User: A lone tryptophan sits near the end of my target, an archaeal ACT domain-containing protein. How does this 92-residue minibinder meet the surface around it?

Target: MRVKMSFNLADEPGQLLRVLHPIAEFGGNIREISHLREEKRGNMLPVAVTFDVKDLDQLFKIRDAVEASGIKVASIEPLMEFHRKVVIMVGHVFATNIKDTIDRVLERGVRVKRLVARIKSAEEVSTVKFVLEADTSETLESTLKILKKVASEKNLFIAWS

Starting binder: SKVYTEEEVMDLLADLAAGLILYKEGKLSAEDLLRLVDRFAEAVARYLNRVGPEDPDAAITAIFQGKTVTLKEDGRLLKADVVARLRDFNFN

The predicted pose of the binder on its target:
Amino acid sequence: MRVKMSFNLADEPGQLLRVLHPIAEFGGNIREISHLREEKRGNMLPVAVTFDVKDLDQLFKIRDAVEASGIKVASIEPLMEFHRKVVIMVGHVFATNIKDTIDRVLERGVRVKRLVARIKSAEEVSTVKFVLEADTSETLESTLKILKKVASEKNLFIAWS
Amino acid sequence: SKVYTEEEVMDLLADLAAGLILYKEGKLSAEDLLRLVDRFAEAVARYLNRVGPEDPDAAITAIFQGKTVTLKEDGRLLKADVVARLRDFNFN
Repeated sequence: MRVKMSFNLADEPGQLLRVLHPIAEFGGNIREISHLREEKRGNMLPVAVTFDVKDLDQLFKIRDAVEASGIKVASIEPLMEFHRKVVIMVGHVFATNIKDTIDRVLERGVRVKRLVARIKSAEEVSTVKFVLEADTSETLESTLKILKKVASEKNLFIAWS
Repeated sequence: SKVYTEEEVMDLLADLAAGLILYKEGKLSAEDLLRLVDRFAEAVARYLNRVGPEDPDAAITAIFQGKTVTLKEDGRLLKADVVARLRDFNFN
């Protein structure tokens, strides 16, 4: 599981190492460090470390080790990992059955985070944008294959991120 | 000074694709189509240069649906390089 652990550190040499060492020592796999000088308050700088752990027991051991070193953990936020893809389709999209397209997409178990359409009339060129999310890249790839097939059948331009 | 997100690049690609369809239907001037090409090419070059993907050719290939754009030796794109490739791009 991936977590974001936040701290307020003195803006002094070596303070970041005081949180990184116990995270790494107790098996946290560090992914990202955010060090935001623009949010500094007095001599304290907000810092967040994103890391992977296997379970909550490991997470709490890391938290306890960091606090034992004299640094207060300000927050712990669990992070969801999502695969995301933006897909655009362009043409006379609404001269055809768009509901069939949406139904075929949803059958793959993908989440449609956002659907944006620019329509002037059913007879004119329109744009549809899908912002897709899935737990796996395989689900996104299978959904993209369906959208490519729909675009071919309906004579639409398609592109993806 | 403008910073482009991936989604904004995709929005400009949608504008270009719509423009190309209208151009083929005689409803858009060649001048207006070239403006859409220019806007998209600038956005692609700025976006890819900023994010620095591990495989810039693969990123460009995905955007152009299998078309390849030659990069400079330093791995940077110029707007002019993208524009040159878009002249031969076939939107099917």

Advisor: All structures and binding effects here are computed predictions, not laboratory measurements. The binder's first helix lies across the target's strands, with its M10 against that tryptophan, W160. Binder L13, A14, A17 and I21 cover a hydrophobic patch including target I88, V90 and F157, while binder E7, D11 and D15 form salt bridges.

User: Does E6D/A14G bring about stronger binding than the starting design has?

Advisor: No, predicted binding weakens. Binder E6 originally touches target S161, and A14 rests on target I88; the variant has no reliable placement. Both side chains shrink and glycine may loosen the helix, but their effects cannot be separated.

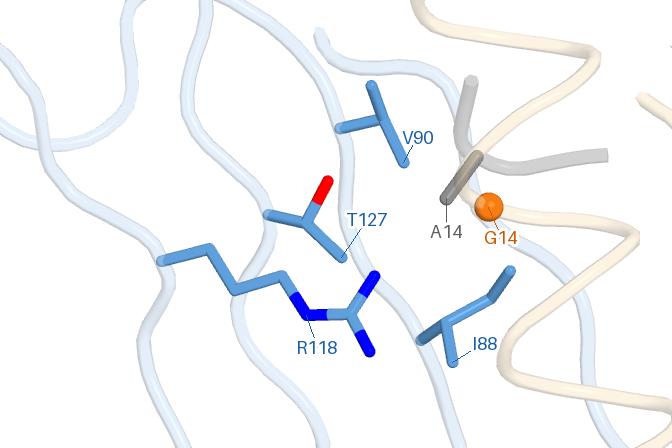
Binder A14G, old side chain in gray and new in orange, with target I88, V90, R118 and T127 in blue. These views use one predicted model apiece and draw its polar contacts as dashes; the description keeps to bonds found in a majority of the models.

User: Does M10S/Q65I give better affinity than the running best has?

Advisor: No, poorer predicted affinity, with no dependable pose. Serine is probably too small and polar to replace binder M10 against target V86, I88, A159 and W160. Isoleucine's side chain also cannot reproduce binder Q65's hydrogen bond to the target I158 backbone.

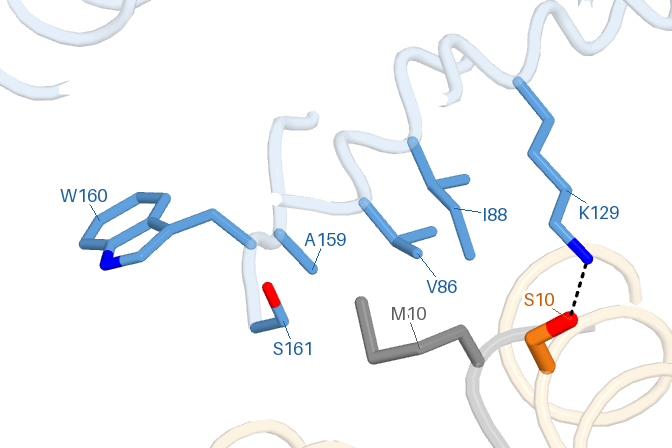
Binder M10S among target V86, I88, A159 and W160.

User: In which direction does D15L/F91I shift affinity?

Advisor: Sharply downward, as modelled. Binder D15 pairs with target R118 and binder F91 leans on target F157, whereas the variant cannot be placed confidently. Losing the charge, the ring or both could be responsible.

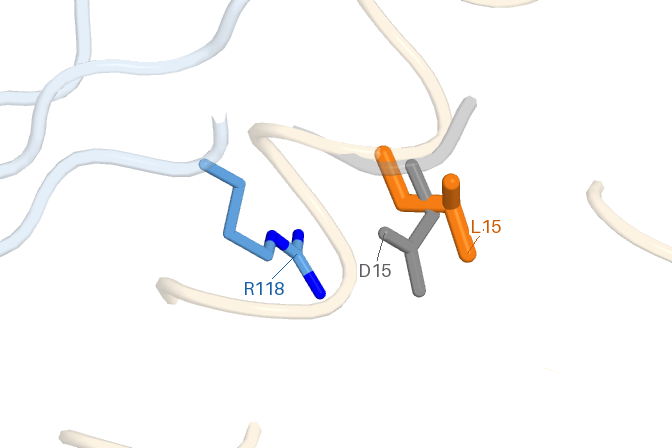
Binder D15L, overlaid on the earlier pose, beside target R118.

User: Is A18E/V44L worse at binding than the running best?

Advisor: No, it's predicted to be better, and becomes the running best. Binder A18 only grazes the target, but E18 forms a salt bridge with target R118 and rests against V125. Binder E6 also gains bonds to target R84 and S161. Binder position 44 has no lasting contact either way, so E18 is the likelier contributor, though this step doesn't isolate it.

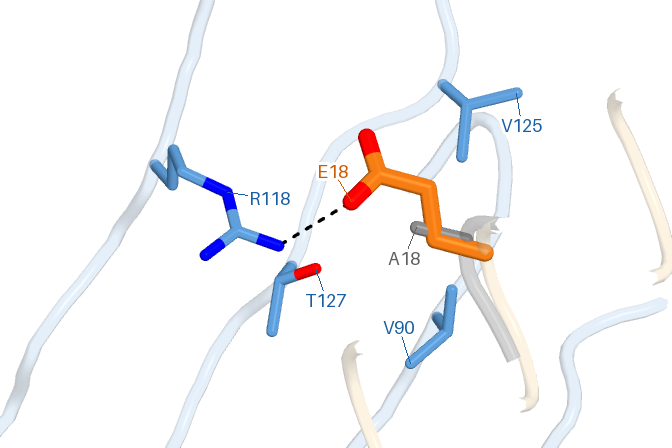
Binder A18E near target R118 and V125, with the old binder overlaid on the new pose.

User: Say whether I21V raises binding.

Advisor: It doesn't; it greatly lowers predicted binding. Binder I21 spans target V90 and V125, while valine reaches only V125. The extra carbon seems necessary to cover this hydrophobic spot.

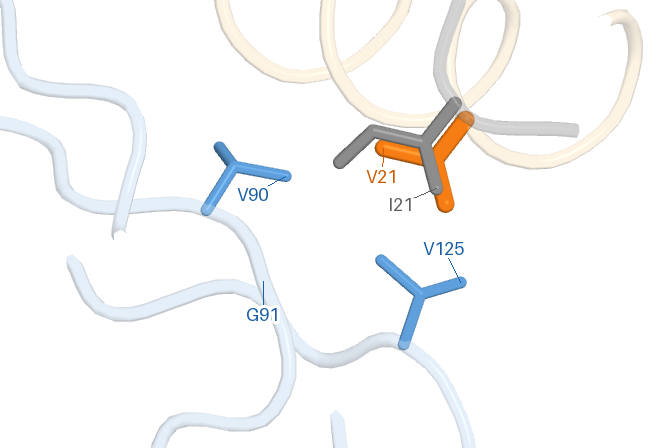
Binder I21V with target V90, G91 and V125.

User: Is L28E affinity-enhancing, affinity-reducing or neutral?

Advisor: About neutral in the prediction, so it isn't kept. Neither side chain at this binder loop position steadily touches the target.

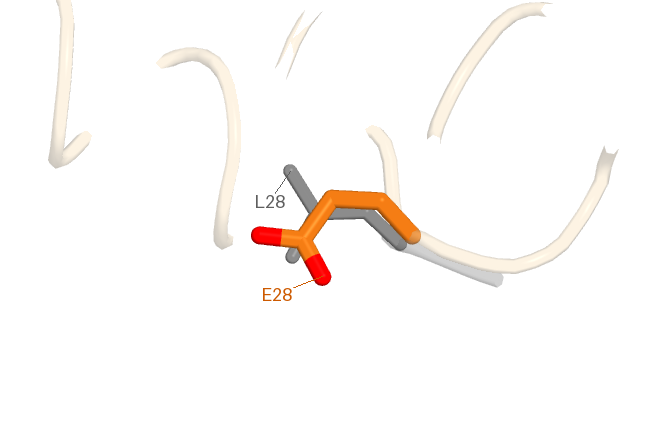
Binder L28E, with no target residue close enough to draw.

User: Does E6Y bring about stronger binding?

Advisor: No, modelled binding weakens greatly, leaving no trustworthy pose. Binder E6 makes a salt bridge with target R84 and a hydrogen bond to S161, which a bulky, uncharged ring probably cannot maintain.

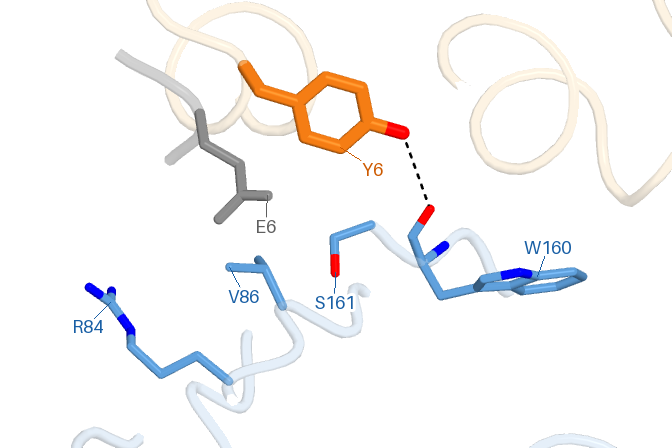
Binder E6Y beside target R84, V86, W160 and S161.

User: Does R46I/I63E give this binder better affinity?

Advisor: No, poorer computed affinity. Binder I63 only brushes target A159 and W160; in a different pose, E63 lies against W160 and forms a backbone hydrogen bond with target I158. Binder position 46 has no steady contact before or after, so the contacts don't explain the loss.

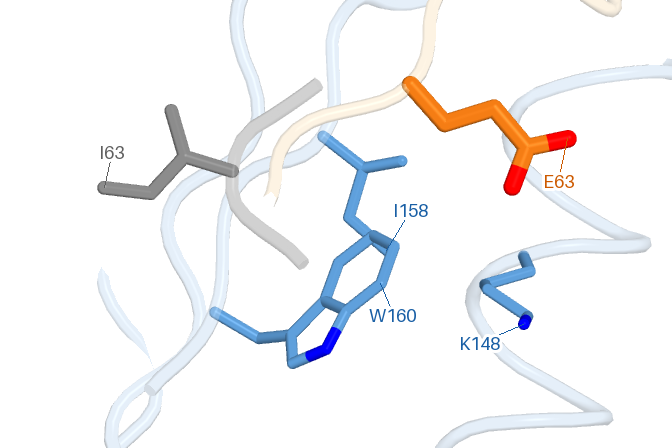
Binder I63E near target K148, I158 and W160, with the old binder overlaid on the new pose.

User: Predict which way V51E shifts affinity.

Advisor: Downward; the expected drop is large. Neither residue holds a target contact, so the interface offers no explanation. The charge might disturb the binder's second helix.

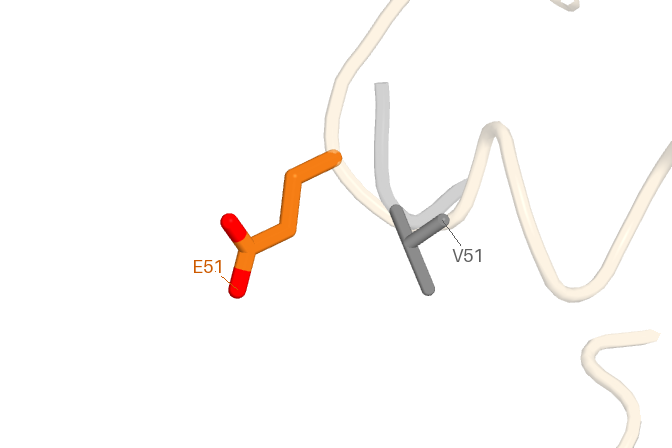
Binder V51E, with the old binder overlaid on the new pose and no target residue near enough to draw.

User: Is E18F worse at binding than the running best?

Advisor: Yes, far worse by prediction, and its placement is uncertain. Phenylalanine cannot keep the salt bridge to target R118. Since alanine does allow a pose here, the ring may also crowd the space near target V125.

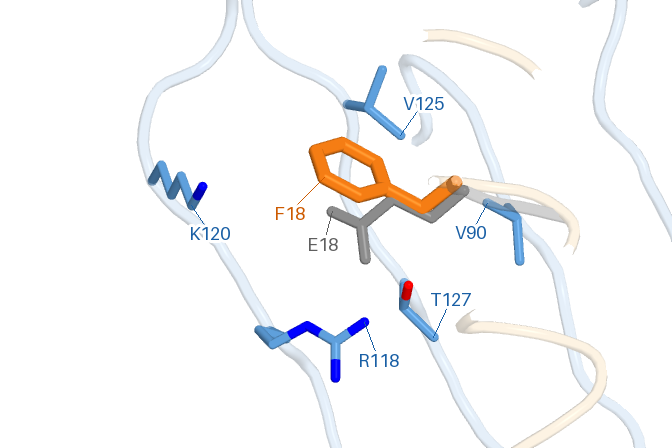
Binder E18F, overlaid on the earlier pose, near target V90, R118 and V125.

User: Say whether D15Y raises binding.

Advisor: It doesn't; predicted binding is roughly flat, and D15 stays. Tyrosine lies against target R118 instead of forming a salt bridge, while binder E18 gains contacts with target V90 and T127. These changes plausibly offset one another.

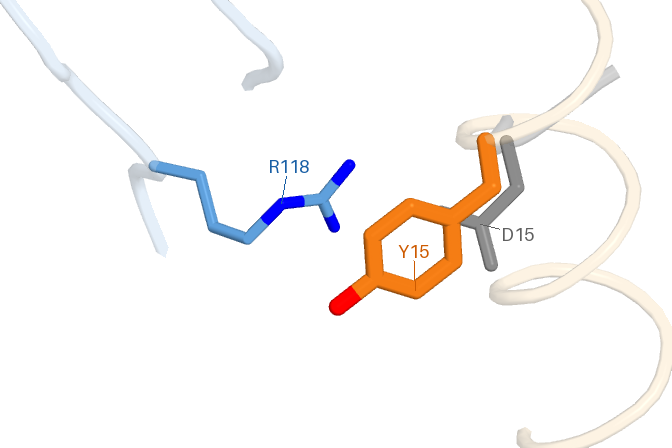
Binder D15Y beside target R118.

User: Classify I63E alone as enhancing, reducing or neutral.

Advisor: Strongly affinity-enhancing in the prediction, and it becomes the running best. The pose shifts, and a glancing contact gives way to strand pairing: binder E63 and T61 form backbone hydrogen bonds with target I158 and W160, respectively, and both rest against W160. Glutamate may help by favoring this alignment, since it forms no salt bridge. The earlier R46I/I63E differs only by R46I, which implicates that mutation in its loss.

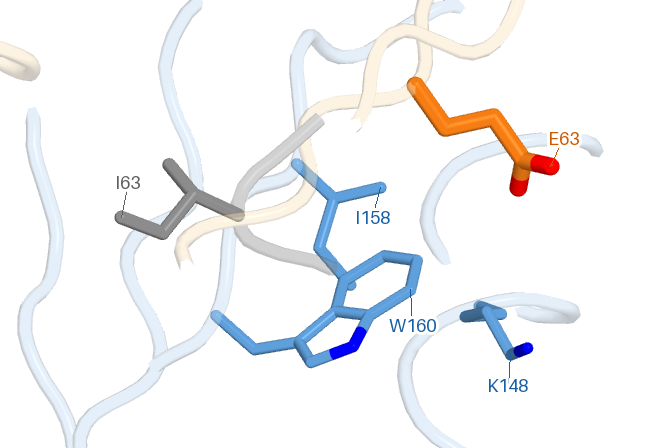
Binder I63E with target K148, I158 and W160, the old binder overlaid on the new pose.

User: Does A62V/F64M bring about stronger binding?

Advisor: No, computed binding weakens. Both binder positions still touch target F157, but V62 adds target A159 while M64 loses target L156. The missing ring may matter, or valine may crowd the paired strands.

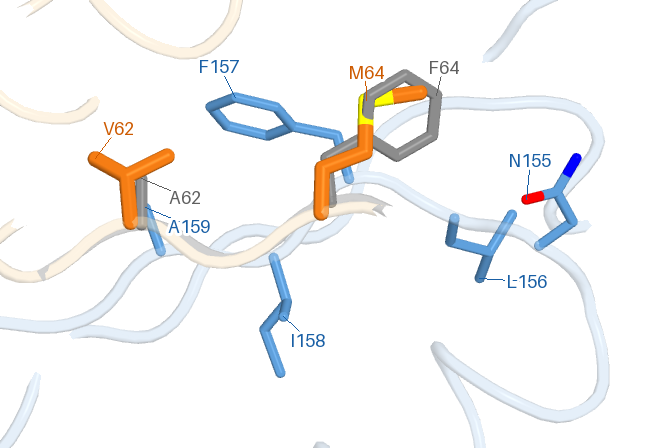
Binder A62V/F64M alongside target L156, F157 and A159.

User: Does I21H give better affinity?

Advisor: No, much poorer predicted affinity, without a settled pose. Polar, flat histidine seems a poor substitute for isoleucine against target V90 and V125.

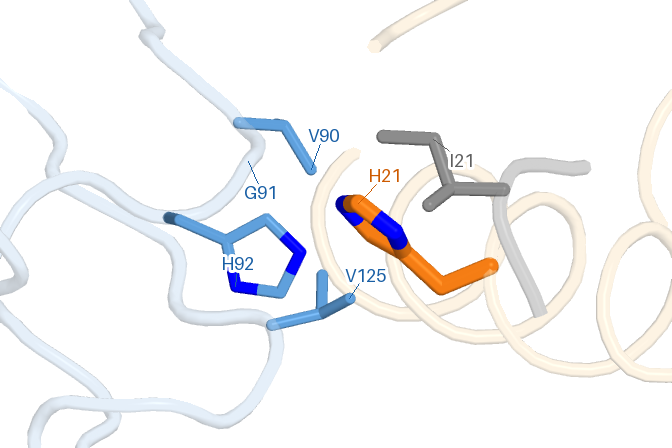
Binder I21H, overlaid on the earlier pose, near target V90, H92 and V125.

User: Which way does A17M/F64Y shift affinity?

Advisor: Neither way; expected affinity is about unchanged, and the pair isn't kept. Binder M17 touches target V90 and F157, as alanine does. Binder Y64 retains target L156 and F157 and adds N155, while binder L13 loses target A159. The extra bulk appears tolerated without net benefit.

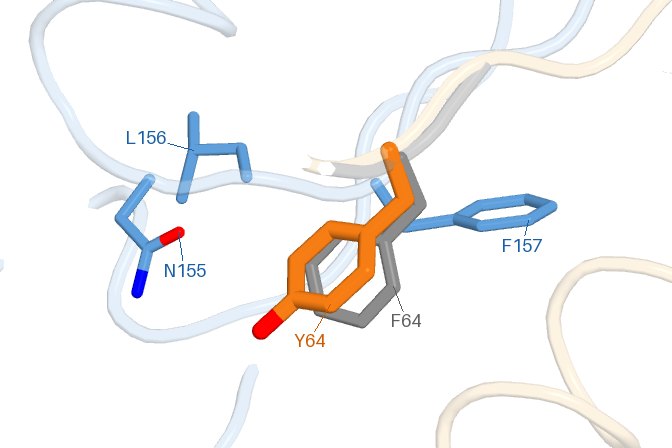
Binder F64Y with target N155, L156 and F157.

User: Is E54T worse at binding than the running best?

Advisor: Yes, far worse as modelled. Binder E54 forms a salt bridge with target K54, whereas threonine makes no lasting contact. Binder E6 also loses target V86, and binder E7 its bridge to target K129, suggesting that E54 steadies the wider interface.

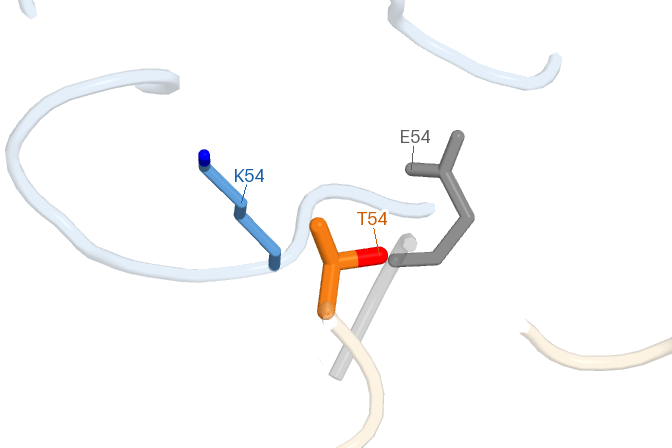
Binder E54T beside target K54.

User: Say whether L13V raises binding.

Advisor: It doesn't; predicted binding falls steeply. Binder L13 sits against target I88, F157 and A159, while valine meets target V90 and T127 in a different pose. Leucine's reach probably helps seat the helix.

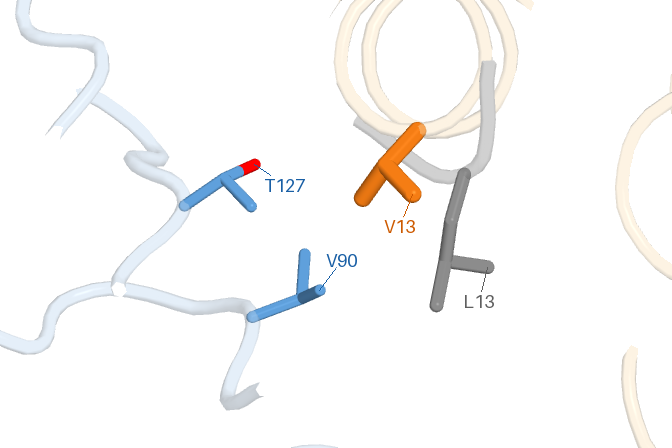
Binder L13V near target V90 and T127, with the old binder overlaid on the new pose.

User: Which design is best overall?

Advisor: The one carrying A18E/V44L/I63E, predicted to bind far better than the start, with a confidently modelled interface.

Final binder: SKVYTEEEVMDLLADLAEGLILYKEGKLSAEDLLRLVDRFAEALARYLNRVGPEDPDAAITAEFQGKTVTLKEDGRLLKADVVARLRDFNFN

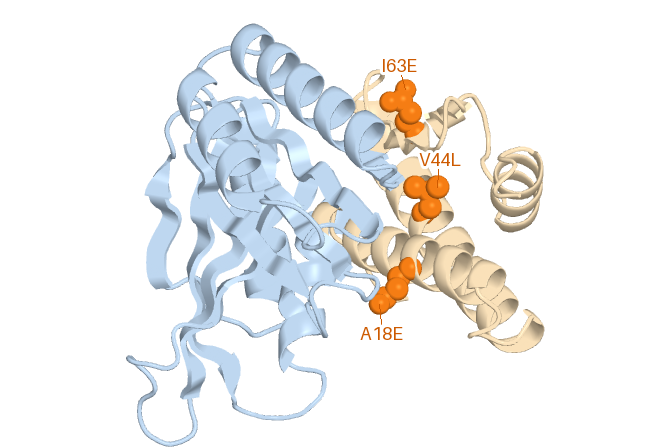
The final complex, target pale blue and binder pale orange, with the A18E/V44L/I63E side chains as orange spheres.

User: What does this target want from a binder?

Advisor: The predictions favor a hydrophobic helix face, with binder M10, L13, A14, A17 and I21 covering the patch around target I88, V90 and F157. Acidic residues border it: binder E6, E7 and D11 toward target R84, R114 and K129, binder E18 toward target R118, and binder E54 toward target K54. Binder position 15 accepts aspartate or tyrosine.

They also favor a binder strand paired with target I158 and W160, with glutamate at binder position 63 and probably an aromatic ring at 64. In the binder, they disfavor shortening L13 or I21, histidine at 21, aromatic rings at 6 or 18, and removing the charge at 54. Avoid R46I and V51E too, which lower predicted binding despite making no steady target contact.